# An Antibody Interface with a Cold-Shock Protein

A tyrosine projects from a short helix of the cold-shock protein, in a site that also takes in aromatic residues on the strands and several loops. We follow an antibody Fv against this target through a series of mutants, comparing each with the parent, the best design so far. All structures and outcomes are computed, so every change in binding is a prediction rather than a measurement.

Target: MSERITGTVKWFNSEKGYGFIAREGGADVFVHYSAIDGAGFRNLAEGEQVEFTVEQSPKGPQAANVTKVGGPVTDDTFDFS

Starting Fv: VH: QVQLQESGPGLVKPSETLSLTCTVSGFSIKDYDWHWVRQAPGKGLEWLGVILAPRFEEYNTPFTSRLTISVDTSKNQFSLKLSSVTAADTAVYYCARESYQALAHWGQGTLVTVSS VL: EIVLTQSPDFQSVTPKEKVTITCRASQSVINQLHWYQQKPDQSPKLLIKHASTLASGIPSRFSGSGSGTDFTLTINSLEAEDAATYYCQQRKQILQTFGQGTKLEIK

Computed backbone of the complex, before any changes:
């Protein structure tokens, strides 16, 4: 199983259902809405932190099992309010 | 109005390759997910595959060895090739565009008959 | 593969009555399930998204409910134009599947 990593949503188009996630030390990762875990309309916001695995495909890396990171993962000093 | 129109030969011989094209008007083929779905006479809908944002293809499991979906951006078209056809591949073939996570836009469909 | 099984396969129905159609998934799709209507010799038409959200332009007599594995499409006060085949579709996974369909005919 591929290691789960954290990245930041670069952009995501809700009508078209896809976007890209930026990560440390690699090419941007394509994310399709079907790779996002959850109920209802599956969406991502620019700048949002996500956790996912990377799968290789003929056209490049793509995200799988994408989950949103709920608030700070390491420290409460980061302010979202 | 988005318009999707399937085209191709209506009759294909067994063992040959079924080839269809979906011509898209009103929107760029470079964006969105583009699907092929078929329906054998008197039967239900069968999803064949998709080209995701013309970057990644995904196919229904029974078709992985003989189905190819491709894009021609200069003609604003995407295509289906299904090799080694049999009578079981006789069906109406639909192209469709996905938006807001559902298949909201469909072509009229084209019947392809596989017969000697 | 997620298999969707609809019930019934066929139903002869009376105008103005309530009709229910069920769709059962072989594993949870949460609410990533859509409904389509297909009239004879026509392309499918999106009815309901994410189990319960009506698509644009769909009459309010249509409704959907359910989550997990069990889903219901309801037509309140059936109209003659609702004679069609109805399909459920799961969209939880990239590999999509349709139910086998439920055909409604008007008595």
């Amino acid at each position: 199983m591929s290691e789960r990593i954290t990245g930041t949503v670069k952009w995501f188009n809700s009508e078209k259902g896809y976007g890209f996630i930026a990560r440390e030390g690699g090419a941007d990762v394509f994310v399709h809405y079907s790779a996002i875990d959850g109920a209802g309309f599956r969406n991502l916001a620019e700048g949002e932190q996500v956790e996912f695995t990377v799968e290789q495909s003929p056209k490049g890396p793509q995200a799988a099992n994408v989950t949103k990171v709920g608030g700070p993962v390491t420290d409460d000093t980061f302010d979202f309010s | 109005q988005v318009q999707l129109q399937e085209s191709g030969p209506g009759l294909v011989k067994p063992s040959e390759t079924l080839s269809l094209t979906c011509t898209v008007s009103g929107f760029s083929i470079k964006d969105y997910d583009w699907h092929w779905v078929r329906q054998a006479p008197g039967k239900g809908l069968e999803w064949l595959g998709v080209i995701l944002a013309p970057r990644f293809e995904e196919y229904n499991t029974p078709f992985t060895s003989r189905l190819t979906i491709s894009v021609d951006t200069s003609k604003n078209q995407f295509s289906l090739k299904l090799s080694s056809v049999t009578a079981a591949d006789t069906a109406v073939y639909y192209c469709a565009r996905e938006s807001y996570q559902a298949l909201a836009h469909w072509g009229q469909g084209t019947l392809v008959t596989v017969s000697s | 593969e997620i298999v969707l099984t609809q019930s019934p396969d066929f139903q002869s129905v009376t105008p103005k009555e309530k009709v229910t159609i069920t769709c059962r998934a072989s594993q949870s799709v949460i609410n990533q399930l859509h409904w389509y209507q297909q009239k004879p010799d026509q392309s499918p038409k999106l009815l309901i998204k994410h189990a319960s959200t009506l698509a644009s332009g769909i009459p309010s007599r249509f409704s959907g409910s359910g989550s997990g594995t069990d889903f219901t499409l309801t037509i309140n006060s059936l109209e003659a134009e609702d004679a069609a085949t109805y399909y459920c579709q799961q969209r939880k996974q990239i590999l999509q599947t349709f139910g086998q369909g439920t055909k409604l005919e008007i008595k």

Numbering is sequential along each chain. Antibody residues are marked heavy or light.

## Heavy CDR3 and CDR2: the helix and the aromatic strands

Heavy Gln101Phe is predicted to bind far more weakly than the starting design. The glutamine lies against target Tyr33, Phe41 and Arg42 and hydrogen-bonds to the Arg42 backbone. With phenylalanine, the complex cannot be modelled reliably. The ring cannot make that bond and may be too bulky for the space.

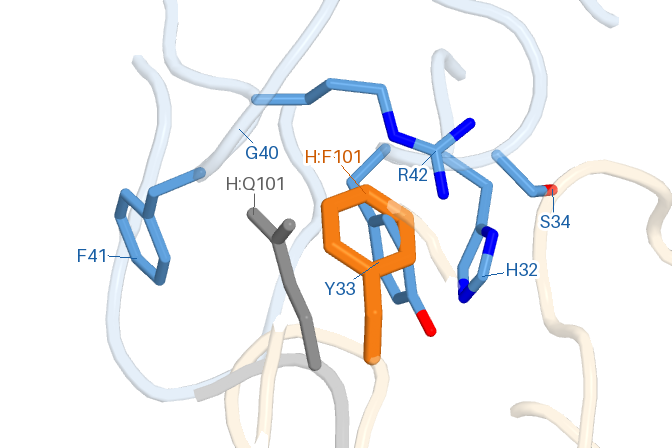
Heavy Gln101Phe overlaid on the parent pose near target Tyr33, Phe41 and Arg42, with the old side chain gray, the new one orange and target residues blue. Only one of the repeated predictions is pictured each time, with dashes for its possible hydrogen bonds; the description keeps to bonds found in a majority of the models.

With heavy Tyr100Phe, the modelled interface improves. Both rings rest on target Ser14, Glu15 and Phe41, and the backbone-to-backbone hydrogen bond with Glu15 persists, so the contacts do not explain the gain. Perhaps the hydroxyl was partly buried without a partner. This mutant becomes the parent.

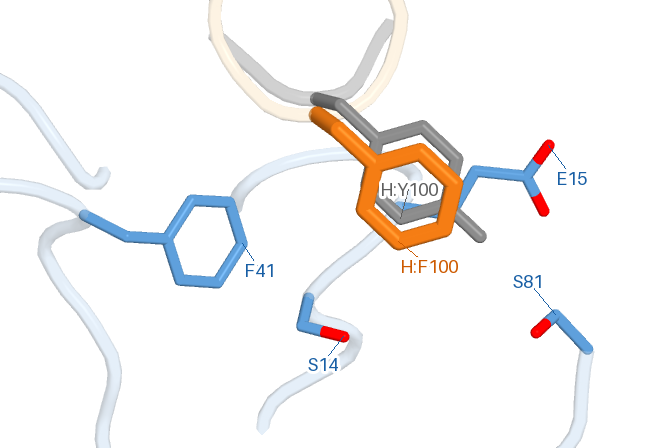
Heavy Tyr100Phe beside target Ser14, Glu15 and Phe41.

Heavy Pro54Asp/Arg55Leu comes out ahead in the prediction. Heavy position 54 only grazes target Lys59 before and after. At heavy 55, arginine touches target Phe30 and bonds through its backbone to Lys59; leucine loses that bond but covers both Tyr18 and Phe30. Heavy Glu57 also settles against target Lys59. A nonpolar side chain plausibly suits these aromatic rings, although neither swap is tested alone. Both are carried forward.

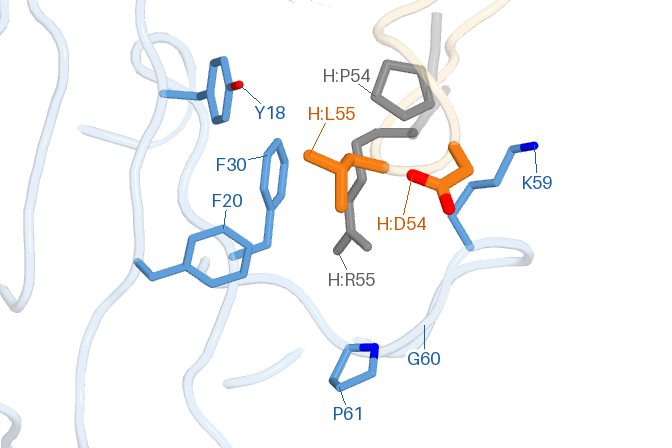
Heavy Pro54Asp/Arg55Leu near target Tyr18, Phe20, Phe30 and Lys59.

Heavy Glu98Asp is predicted to destabilize the complex severely. Glutamate both touches and hydrogen-bonds to target Tyr33, whereas the mutant has no dependable binding geometry. Aspartate keeps the charge but is one methylene shorter, which suggests that reach matters here. The glutamate stays.

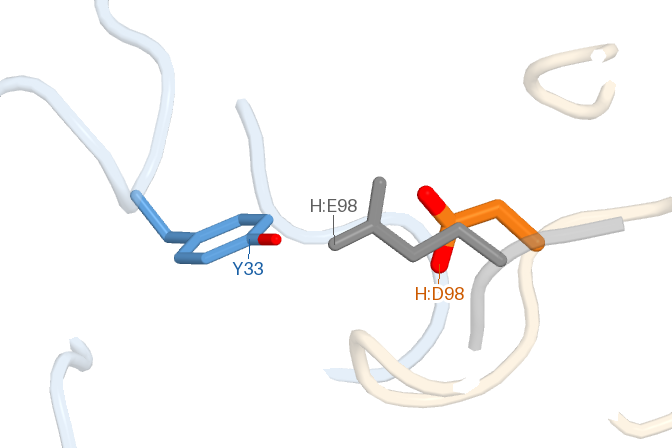
Heavy Glu98Asp beside target Tyr33.

For heavy Gln101Lys, predicted affinity is much lower. Glutamine's fit among target Tyr33, Phe41 and Arg42 gives way to an uncertain placement of the antibody. A positive charge near that arginine may be unwelcome, but since phenylalanine also fares badly, the broader inference is that the site prefers glutamine's size and neutral amide.

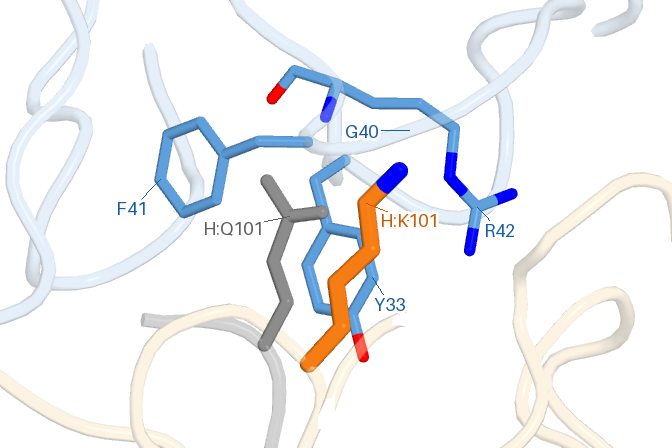
Heavy Gln101Lys overlaid on the parent pose near target Tyr33, Phe41 and Arg42.

Heavy Glu57Tyr comes out far behind in the prediction. In the parent, the glutamate forms a salt bridge with target Lys59, which a neutral ring cannot reproduce. Losing that pair is a likely cause, though the mutant gives no trustworthy structure to inspect.

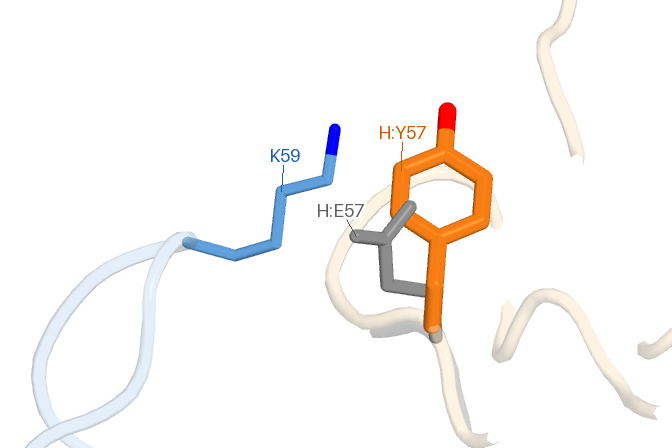
Heavy Glu57Tyr overlaid on the parent pose beside target Lys59.

## The light loops and heavy CDR2: around the target helix

Light Asn31Lys is predicted to bind more weakly. Asparagine sits against target Ala39 and hydrogen-bonds to the Gly40 backbone. In the mutant, the lysine backbone and light Gln32 bond to the target Ala39 backbone instead, and the distant salt bridge from heavy Glu57 to target Lys59 disappears. A short amide seems better matched to this glycine-rich loop, and it is retained.

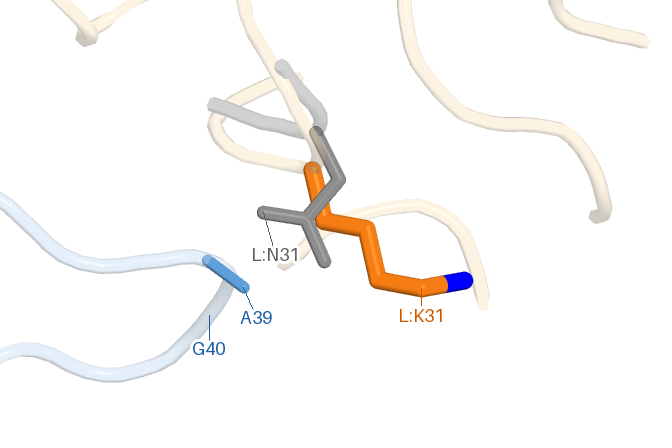
Light Asn31Lys beside target Ala39 and Gly40.

Heavy Phe56Leu is predicted to bind more tightly. Phenylalanine contacts target Phe30, His32 and Gln62; leucine keeps the two rings and gives up Gln62. No new contact accounts for the gain, but a smaller hydrophobic group may fit more comfortably. The swap joins the parent.

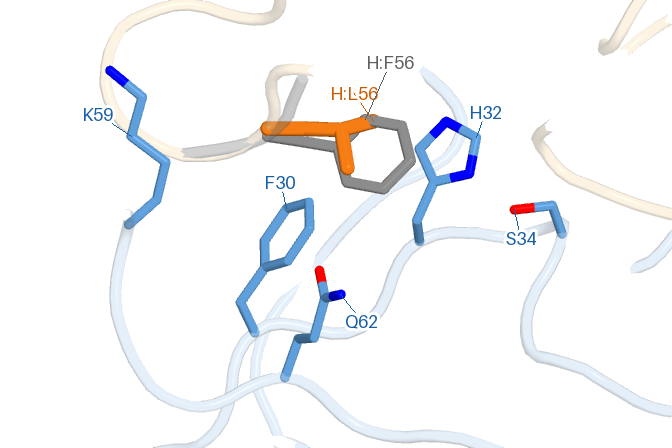
Heavy Phe56Leu near target Phe30, His32 and Gln62.

With light Arg91Ser, the modelled interface deteriorates sharply. Arginine lies along target Tyr33 and hydrogen-bonds to it, while serine preserves only a backbone bond to target Arg42. The light chain also loses contacts with target Gly38, Ala39 and Gly40. Heavy Arg97 and Ser99 pick up polar interactions with target Glu15, apparently too little to compensate. The long side chain probably helps seat the light chain as well as holding the tyrosine.

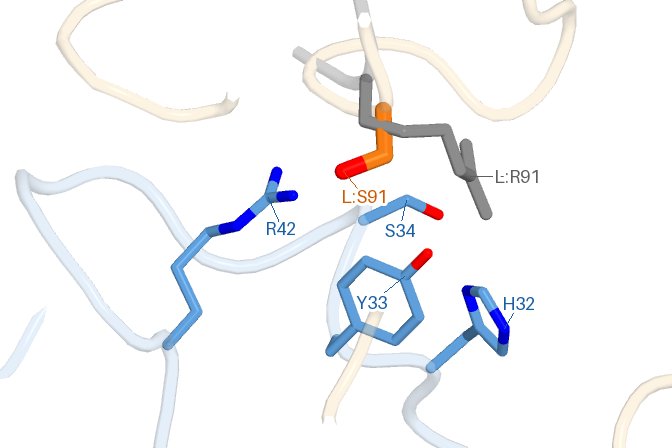
Light Arg91Ser near target Tyr33 and Arg42.

## Heavy CDR1 and CDR2: the charged loop and adjoining strands

Heavy Trp34Leu lowers predicted affinity. Neither side chain touches the target consistently, so direct contacts offer no explanation. The large tryptophan may support the loop from within, positioning neighbours that do reach the target.

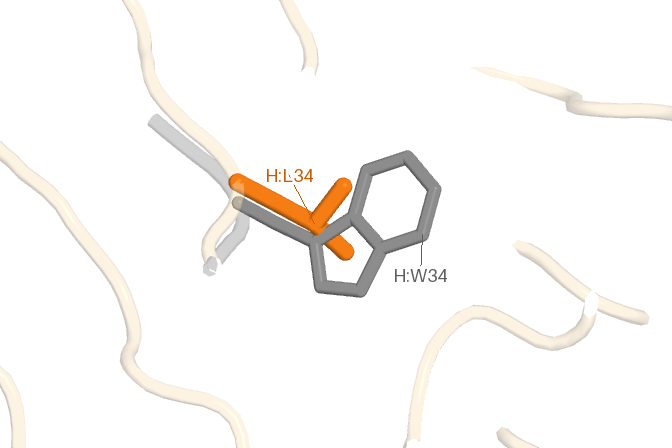
Heavy Trp34Leu, with no target residue close enough to be drawn.

Heavy Tyr32Asn is predicted to destabilize the complex greatly. The tyrosine rests on target Glu15 and Lys16 and hydrogen-bonds to Glu15; with asparagine, no convincing arrangement emerges. Asparagine can form hydrogen bonds too, but presumably lacks the reach and broad surface that the ring presents to these long side chains.

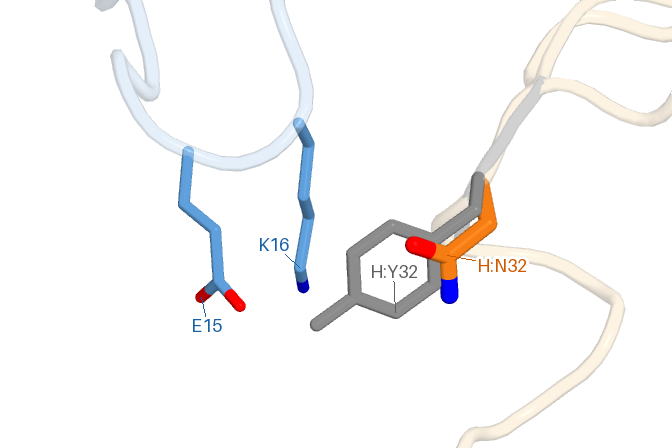
Heavy Tyr32Asn overlaid on the parent pose beside target Glu15 and Lys16.

Heavy Leu55Lys falls far behind in the prediction. Leucine covers target Tyr18 and Phe30, while the lysine mutant cannot be placed with any certainty. Burying a charge on this patch is probably costly, a reading consistent with the earlier gain from the double swap that removed arginine here. The parent is unchanged.

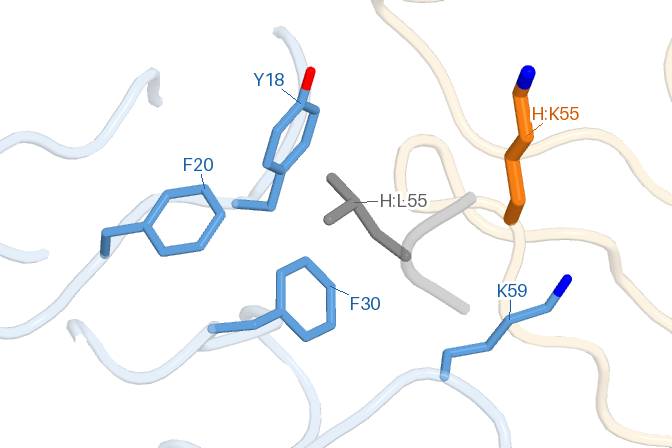
Heavy Leu55Lys overlaid on the parent pose near target Tyr18, Phe20 and Phe30.

## Light CDR3 and the heavy loops: near target His32, Tyr33 and Arg42

For heavy Ala53Gly/light Lys92Tyr, predicted affinity is far lower. Heavy position 53 has no persistent target contact in either parent or mutant. The light lysine offers only a backbone bond to target Arg42, whereas tyrosine touches Tyr33, Ser34 and Arg42, with hydrogen bonds to Tyr33 and Arg42. However, the antibody shifts. Heavy Asp31 loses its salt bridge to target Lys16 and heavy Tyr32 its bond to target Glu15, although heavy Asp33 now engages target Lys16 and Tyr18. A more flexible glycine, a bulkier tyrosine or both could be responsible. Added local contacts need not improve the whole interface.

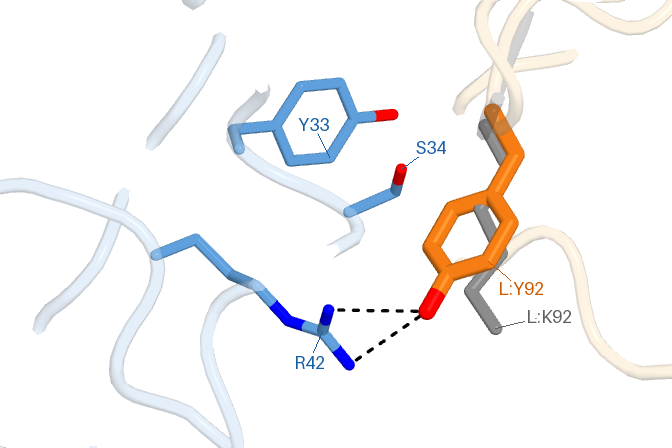
Light Lys92Tyr near target Tyr33, Ser34 and Arg42, with the parent overlaid on the mutant pose.

Heavy Asp33Ser leaves predicted binding essentially unchanged. Aspartate touches and hydrogen-bonds to target His32, while serine merely brushes His32 and Lys16. The bond may be worth little more than the cost of stripping water from the carboxylate. With no clear gain, the parent keeps aspartate.

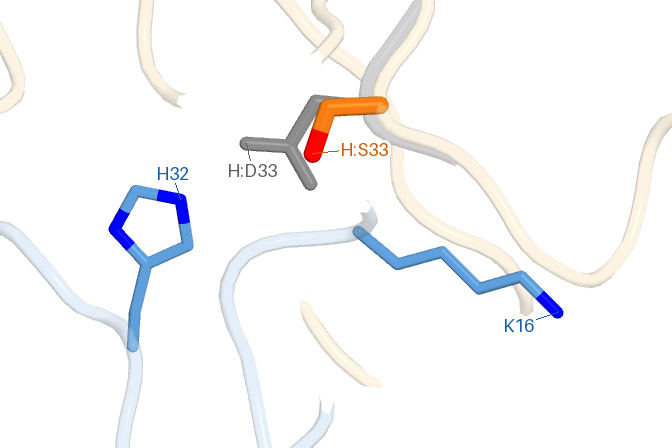
Heavy Asp33Ser near target Lys16 and His32.

Light Arg91Ser/Lys92Tyr is predicted to bind much more weakly. The tyrosine keeps the backbone bond to target Arg42 and adds packing there, but the serine scarcely reaches target Tyr33 or Arg42. Light Asn31 lets go of target Ala39 and Gly40, and heavy Gln101 no longer rests on target Arg42. The serine swap alone already causes a large loss, and the tyrosine does not rescue it.

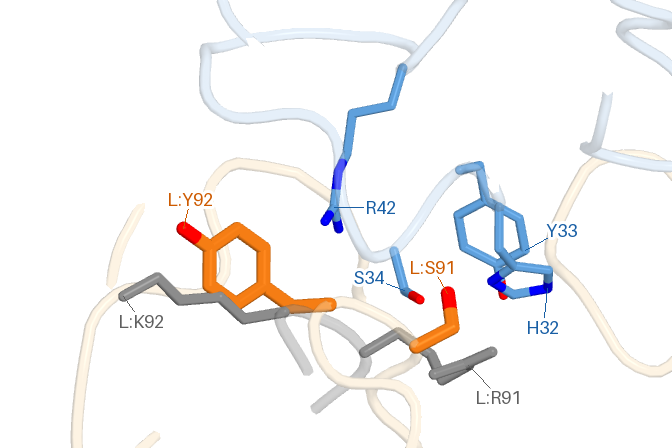
Light Arg91Ser/Lys92Tyr near target His32, Tyr33, Ser34 and Arg42.

## The interface as a whole

The best design carries heavy Pro54Asp/Arg55Leu/Phe56Leu/Tyr100Phe with the original light chain. Its predicted affinity is far higher than that of the starting Fv, and its interface is modelled with confidence.

Final Fv: VH: QVQLQESGPGLVKPSETLSLTCTVSGFSIKDYDWHWVRQAPGKGLEWLGVILADLLEEYNTPFTSRLTISVDTSKNQFSLKLSSVTAADTAVYYCARESFQALAHWGQGTLVTVSS VL: EIVLTQSPDFQSVTPKEKVTITCRASQSVINQLHWYQQKPDQSPKLLIKHASTLASGIPSRFSGSGSGTDFTLTINSLEAEDAATYYCQQRKQILQTFGQGTKLEIK

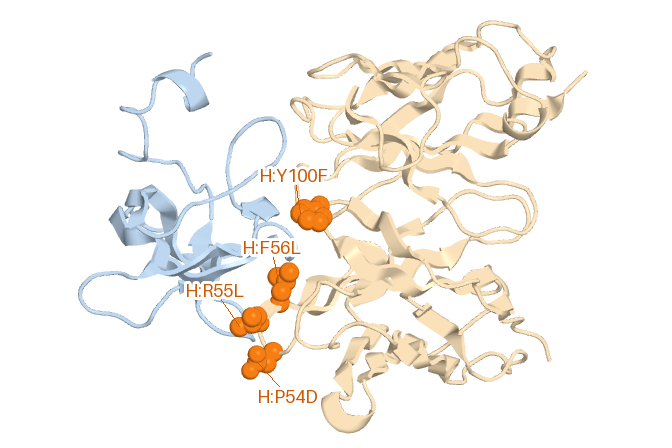
The final complex, with the target pale blue, the antibody pale orange and the side chains that differ from the start as orange spheres.

The predictions favor a binder that surrounds target Tyr33 with long polar side chains: glutamate at heavy 98, glutamine at heavy 101 and arginine at light 91. Over target Tyr18, Phe30 and His32 they favor medium-sized hydrophobic groups, here leucines at heavy 55 and 56. The target loop from Ser14 to Lys16 is well served by rings, tyrosine at heavy 32 and phenylalanine at heavy 100. At the margins, heavy Glu57 supplies an opposite charge for target Lys59, and light Asn31 a short amide for the backbone of target Gly40.

Heavy 33 tolerates serine, but the predictions argue against shortening the side chains that hold target Tyr33, putting phenylalanine or lysine at heavy 101, placing lysine on the aromatic patch at heavy 55, or removing the charge at heavy 57. They also favor keeping the rings of heavy Tyr32 and heavy Trp34, even though the tryptophan makes no lasting contact with the target.